Ranking mutations in a minibinder against a Streptomyces acyl carrier protein

The target was an acyl carrier protein from Streptomyces: MGSQIVEEFTEAWLKDLLQSHFQIDPTKMEGAVRFSDLELDSIAVMELIVVIEEQTGIDVQESLLEKMNLDTTLAEAVAAVDQVLRMAGAATKNDA

The starting design was a helical minibinder of 85 residues: SNKLEEAKREKAKLKRWLKEHKAVLAALKDGIVADDLSKNSKRFLRMVAKKKNAKKSKKKFAKFLKVAIAELEKGIVMLKAKIAQ

Folding the sequences together gives this model.
């Protein structure tokens, strides 16, 4: 129950995941980059969501599958994931 | 770089992605796994299979699958629109 310390989902964390799991060149992740700009299609984005669930231990898939697609920027993805993780934290009554 | 050649290459990429999306959709809906799926698509389908076997609630997996299929269908529509441009 909440053993993973990923309550602050950041763009840096997402970029690290993209580099380690999908082997994306970090120099390609500068600026307002969309998943499609990284040669990541809808299938790869859905895989990313599954990996995020595995690493956080929080069921994010239903909420994120509808919000993240090939046209989503990395910043938008961070915002979407952060929102889902905050909602999960609220359900556990954990106040910051 | 030649704009015409660049546009042709982009269109070819989109067509490959479209074909790949249709193949993965068929795998999720009908269990028909094409031999020529990309490495990334095969990895995704293996991850889905692991998810099916690991889920304690069949209802949660069914909902995941339904949403994933819907997003692939949206992706196919989006790719077709981009190719038509």
């Amino acid at each position: 129950m909440g053993s993973q310390i990923v309550e602050e989902f950041t763009e840096a964390w997402l970029k690290d995941l993209l580099q380690s799991h999908f082997q994306i060149d970090p120099t390609k992740m500068e600026g307002a980059v969309r998943f499609s700009d990284l040669e990541l299609d809808s299938i790869a984005v859905m895989e990313l969501i599954v990996v995020i669930e595995e690493q956080t231990g929080i069921d994010v898939q239903e909420s994120l599958l509808e919000k993240m697609n090939l046209d989503t920027t990395l910043a938008e993805a961070v915002a979407a994931v952060d929102q889902v993780l905050r909602m999960a934290g609220a359900a556990t009554k954990n106040d910051a | 770089s030649n704009k015409l050649e660049e546009a042709k290459r982009e269109k070819a990429k989109l067509k490959r992605w479209l074909k790949e999306h249709k193949a993965v959709l068929a795998a999720l809906k009908d269990g028909i796994v094409a031999d020529d799926l990309s490495k990334n698509s095969k990895r995704f389908l293996r991850m889905v299979a692991k998810k099916k076997n690991a889920k304690k609630s069949k209802k949660k997996f069914a909902k995941f699958l339904k949403v994933a299929i819907a997003e692939l269908e949206k992706g196919i529509v989006m790719l077709k629109a981009k190719i038509a441009q």

The site centred on a helical stretch of the target bearing the hydrophobic residues Ile43, Met46 and Val50, with Leu65 nearby. Acidic target residues, including Glu39, Asp41, Glu47, Glu54, Asp59, Glu62 and Asp71, bordered this patch. All structures and effects on binding described here were computed predictions, and none was measured. Each round compared one mutation with the incumbent, the best design up to that point.

1. V24P in the binder was predicted to weaken binding greatly. Val24, in helix 1, had rested against the target's Ile43, and the proline variant could not be placed reliably on the target. Proline lacks the backbone hydrogen bond donor that a helix needs, so it may have distorted this part of the binding face.

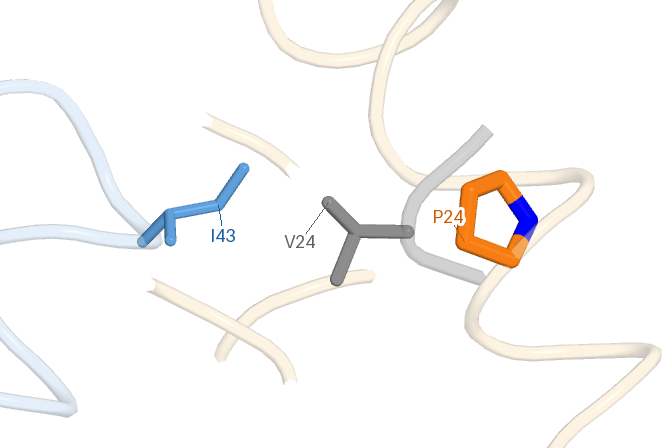
V24P overlaid on the incumbent's pose, with the old side chain in gray, the new one in orange and the target's Ile43 in blue. These views use one predicted model apiece and draw its polar contacts as dashes; only those that persist from model to model count as bonds in the text.

2. For the F44I variant, predicted affinity fell far below the incumbent's. Phe44, in binder helix 2, had lain across the target's Ile43, Met46 and Glu47, whereas the variant gave no trustworthy binding arrangement. A shorter side chain that branches near the backbone probably could not cover the same surface.

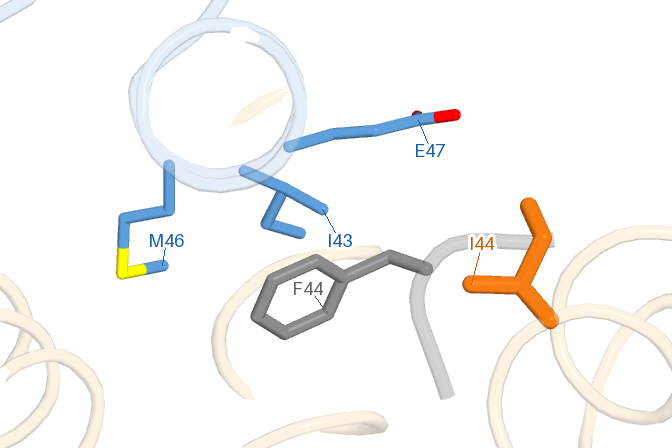
F44I overlaid on the incumbent's pose, with target residues Ile43, Met46 and Glu47.

3. The computed consequence of F44M was weakened binding. Methionine still reached the target's Met46 but gave up Ile43 and Glu47, and the binder's Met47 lost touch with target Val51. The penalty was milder than with isoleucine, suggesting that a long, flexible chain could partly stand in for the ring.

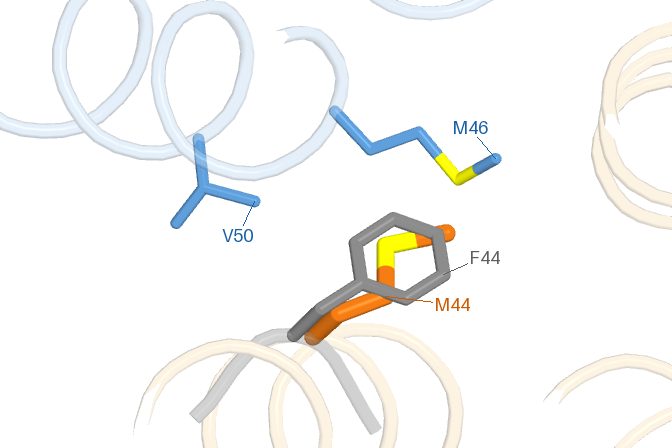
F44M with target Met46 and Val50, the incumbent superposed on the new pose.

4. Adding V24A to the binder was expected to make binding weaker. As with proline, valine's contact with target Ile43 gave way to an uncertain placement. Alanine suits helices well, so this result pointed to a need for valine's hydrophobic bulk itself.

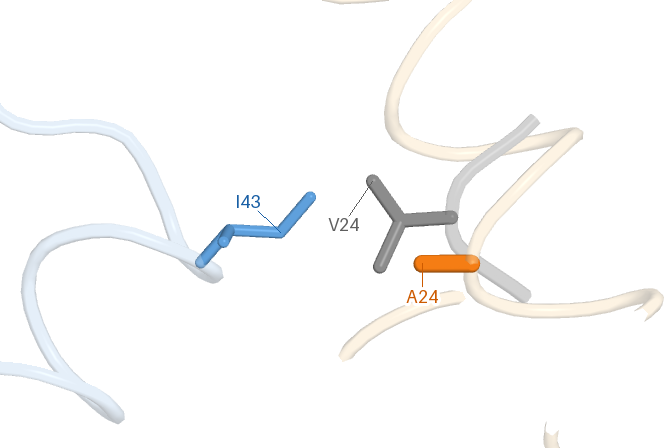
V24A beside the target's Ile43.

5. Binding was modelled for F64N, which neither helped nor hurt appreciably. Phe64, in binder helix 3, had touched the target's Val50, Gln61 and Leu65, while asparagine kept only Gln61. Unlike Phe44, this ring apparently contributed little overall despite its contacts.

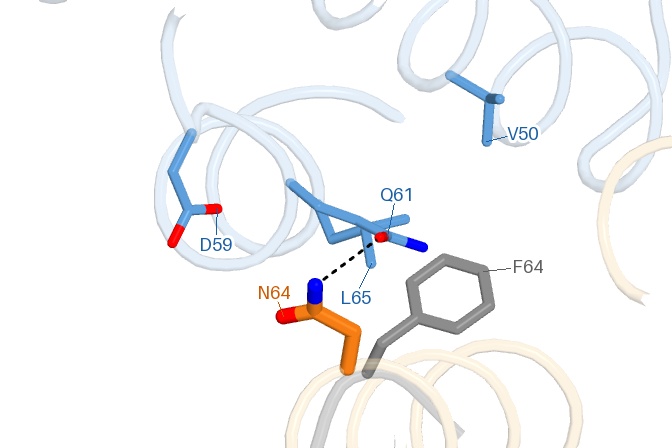
F64N among target residues Val50, Asp59, Gln61 and Leu65.

6. K51E in the binder left predicted binding about as it was. Lys51, in helix 2, had formed a salt bridge with target Glu53 and a hydrogen bond to Gln61. Glutamate lost these and sat near the like charge of target Glu54, so the contacts did not explain the neutral result. The starting design remained the incumbent.

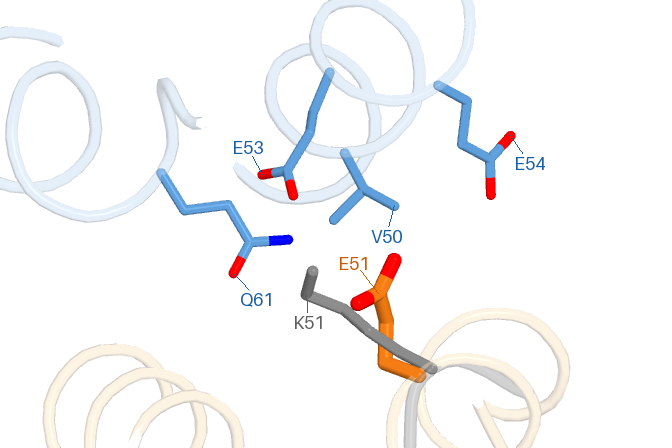
K51E with target residues Val50, Glu53, Glu54 and Gln61.

7. For the F64L variant, predicted affinity rose. Leucine kept only the contact with target Val50, and the binder shifted. Its Asn40 settled against target Asp41 and Ala44 and its Arg43 reached Phe22, while its Lys13 and Trp17 left target Glu39 and its His21 left Asp41. Since asparagine had brought no gain, a smaller but still hydrophobic side chain may have allowed a better seating. F64L was carried forward.

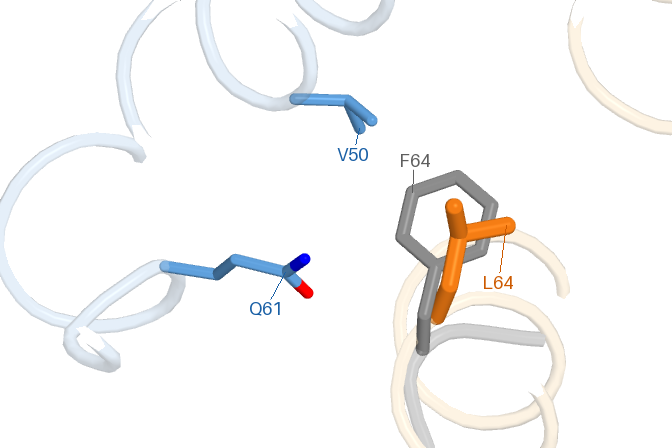
F64L with target Val50 and Gln61, the earlier binder superposed on the new pose.

8. The modelled consequence of N40K was much weaker binding. Asn40, in binder helix 2, had hydrogen-bonded to target Asp41 and fitted against Ala44, whereas lysine only grazed Phe22, Glu39 and Glu47. The binder moved, restoring helix 1 contacts with Glu39 but pulling its Leu64 off target Val50 and its Arg43 off Phe22. Lysine was probably too long for the spot, however suitable its charge.

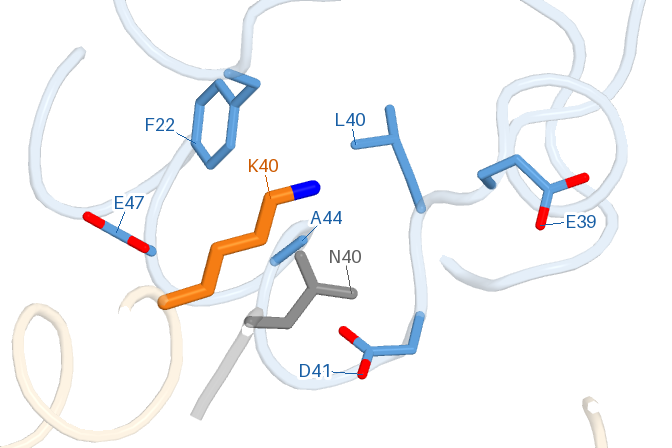
N40K with target residues including Phe22, Glu39, Asp41, Ala44 and Glu47.

9. Adding L72V was expected to make binding far weaker. Leu72, in binder helix 3, had leaned on the target's Met46. Valine made no consistent target contact, and the binder's Asn40 also stopped packing against target Asp41. The shorter side chain seemed unable to reach the hydrophobic patch.

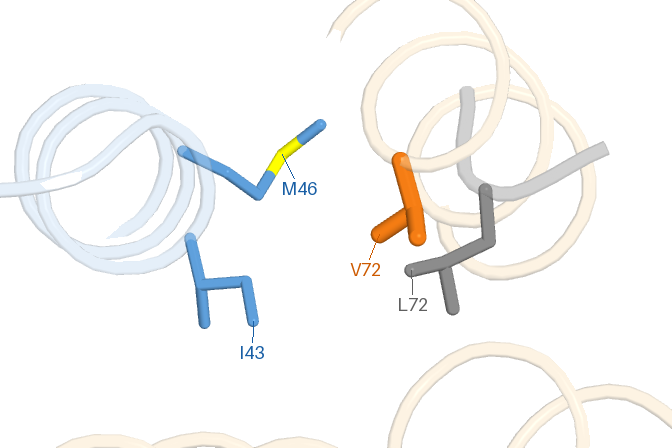
L72V with target residues Ile43 and Met46.

10. Binding was evaluated for V67R, which was predicted to help. Val67, in binder helix 3, had only brushed target Leu65. Arginine formed salt bridges with the target's Asp59 and Glu62 and lay along Gln61, plausibly turning an underused position into a partner for the acidic border. V67R joined F64L in the incumbent.

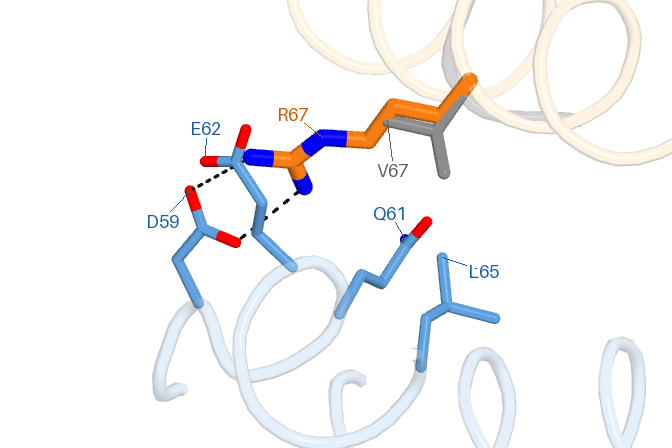
V67R with target residues Asp59, Gln61, Glu62 and Leu65.

11. E71F in the binder strengthened predicted binding. Glu71, in helix 3, had held a charged side chain against the target's nonpolar Met46 and Leu65. Phenylalanine kept those contacts and added Ser42, Val45, Ile49 and Met68, probably a better match for this largely hydrophobic surface. Elsewhere, binder Trp17 gained target Ser36 and Glu39 and binder His21 regained Asp41, although binder Leu72 lost Met46. E71F was kept.

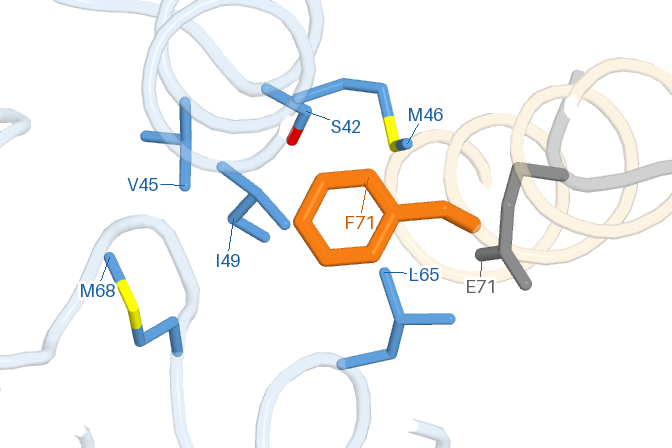
E71F among target residues Ser42, Val45, Met46, Ile49, Leu65 and Met68.

12. For the H21R variant, computed affinity fell. The binder's His21, in helix 1, had nestled against target Asp41, Ser42 and Ile43, with a hydrogen bond to Ser42. Arginine retained only that bond, and neighbouring binder Trp17 lost target Ser36, Glu39 and Asp41. New polar contacts elsewhere, with target Glu47 and Asp59, did not compensate. The compact ring likely fitted better than a long cation.

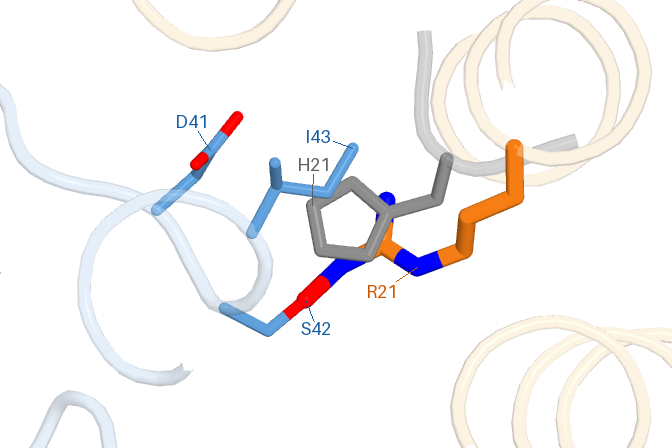
H21R with target residues Asp41, Ser42 and Ile43.

13. The predicted consequence of M78R was roughly preserved binding. Met78, in binder helix 3, had touched the target's loop residues Asn69 and Asp71. Arginine lay against Asn69 and Leu70 and formed a salt bridge with Asp71, whose benefit may have been offset by the cost of stripping water from the charges. The incumbent kept methionine.

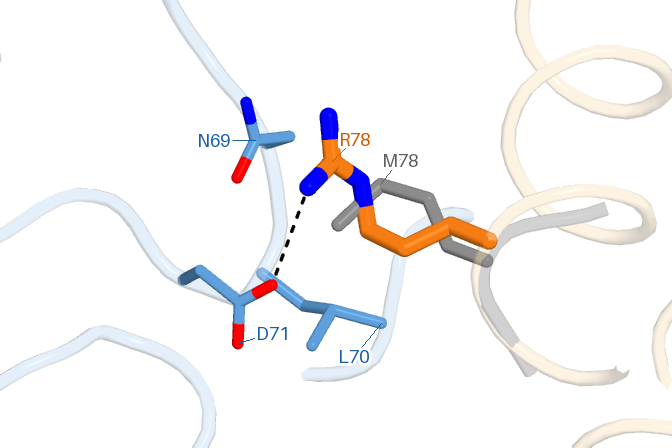
M78R with target residues Asn69, Leu70 and Asp71.

14. Adding F71R was expected to make binding weaker. Arginine still touched target Met46 and hydrogen-bonded to the backbone of Leu65 and Met68, but it gave up the ring's broad packing. Binder Leu72 recovered Met46, while binder Trp17 and His21 lost contacts. With both glutamate and arginine ranked below phenylalanine, position 71 appeared to favor hydrophobic bulk over either charge.

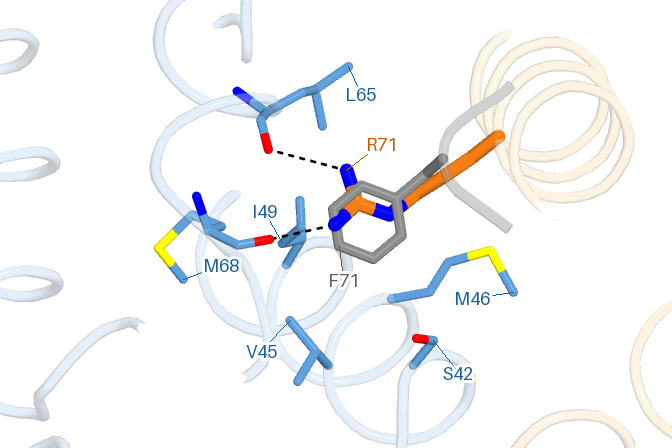
F71R among target residues Ser42, Val45, Met46, Ile49, Leu65 and Met68.

15. Binding was modelled for K51H, which helped. In the incumbent, binder Lys51 had touched target Val50 and formed a salt bridge with Glu54. Histidine rested against Glu54 and hydrogen-bonded to it, and binder Arg67 recovered a salt bridge with target Asp59 that had lapsed. Together with the neutral K51E result, this suggested that positive charge was dispensable here and that the gain came from fit, perhaps indirectly. K51H was kept.

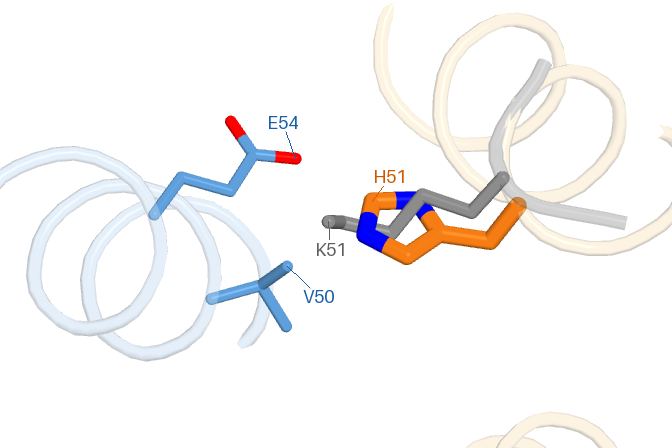
K51H with target residues Val50 and Glu54.

16. K82I in the binder was predicted to weaken binding sharply. Lys82, late in helix 3, had formed a salt bridge with target Asp71 despite lying near the target's Arg34. Isoleucine found no lasting contact, and the pose changed: binder Asn40 gained hydrogen bonds to target Asp41 and the backbone of Glu39, but binder Lys13 and Trp17 lost their hold on Glu39. The Asp71 bridge may have anchored this end of the helix.

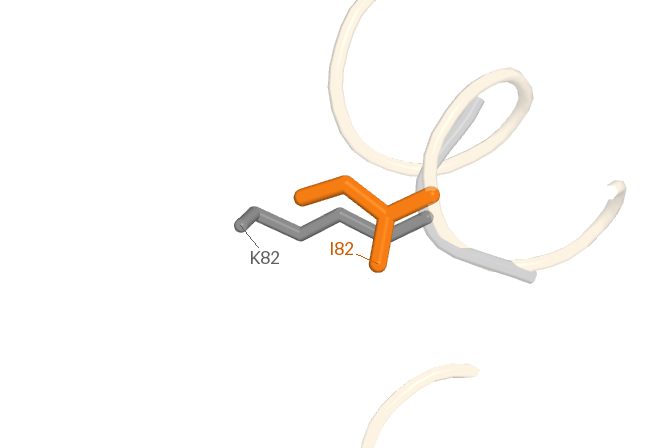
K82I with the incumbent superposed on the new pose and no target residue near enough to draw.

The best design carried F64L, V67R, E71F and K51H, and its predicted binding ranked far above that of the start, with a confidently modelled interface. Its sequence was: SNKLEEAKREKAKLKRWLKEHKAVLAALKDGIVADDLSKNSKRFLRMVAKHKNAKKSKKKFAKLLKRAIAFLEKGIVMLKAKIAQ

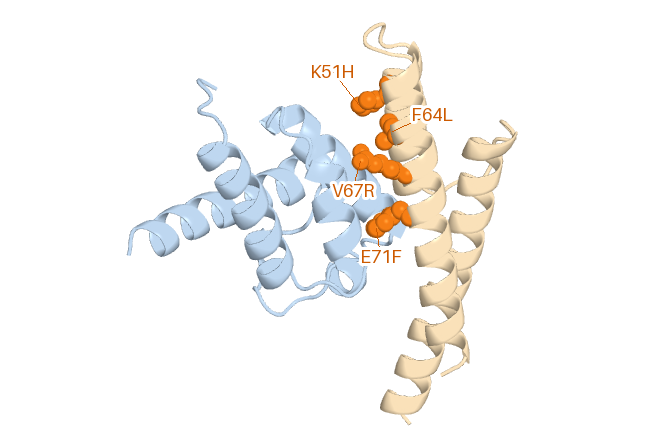
The final complex, with the target in pale blue, the binder in pale orange and the side chains that differ from the start as orange spheres.

Overall, the predictions favored a binder that covered the target's Ile43, Met46 and Leu65 with hydrophobic side chains of sufficient reach: phenylalanine at binder positions 44 and 71, valine at 24 and leucine at 72. At position 64, leucine ranked above both phenylalanine and asparagine, though it had no steady target contact in the final model.

Around that core, they favored positive charges at particular places, with binder Arg67 facing target Asp59 and binder Lys82 facing Asp71. Compact polar side chains did best at binder position 21 (histidine, by target Ser42), 51 (histidine, by Glu54) and 40 (asparagine, by Asp41 when tested). Binder Lys13, Trp17, Arg43 and Met47 also lined the final interface but were never varied. The predictions argued against proline at 24, smaller or charged residues in the hydrophobic core, removal of Lys82, and long cations at 21 or 40, even on so acidic a target.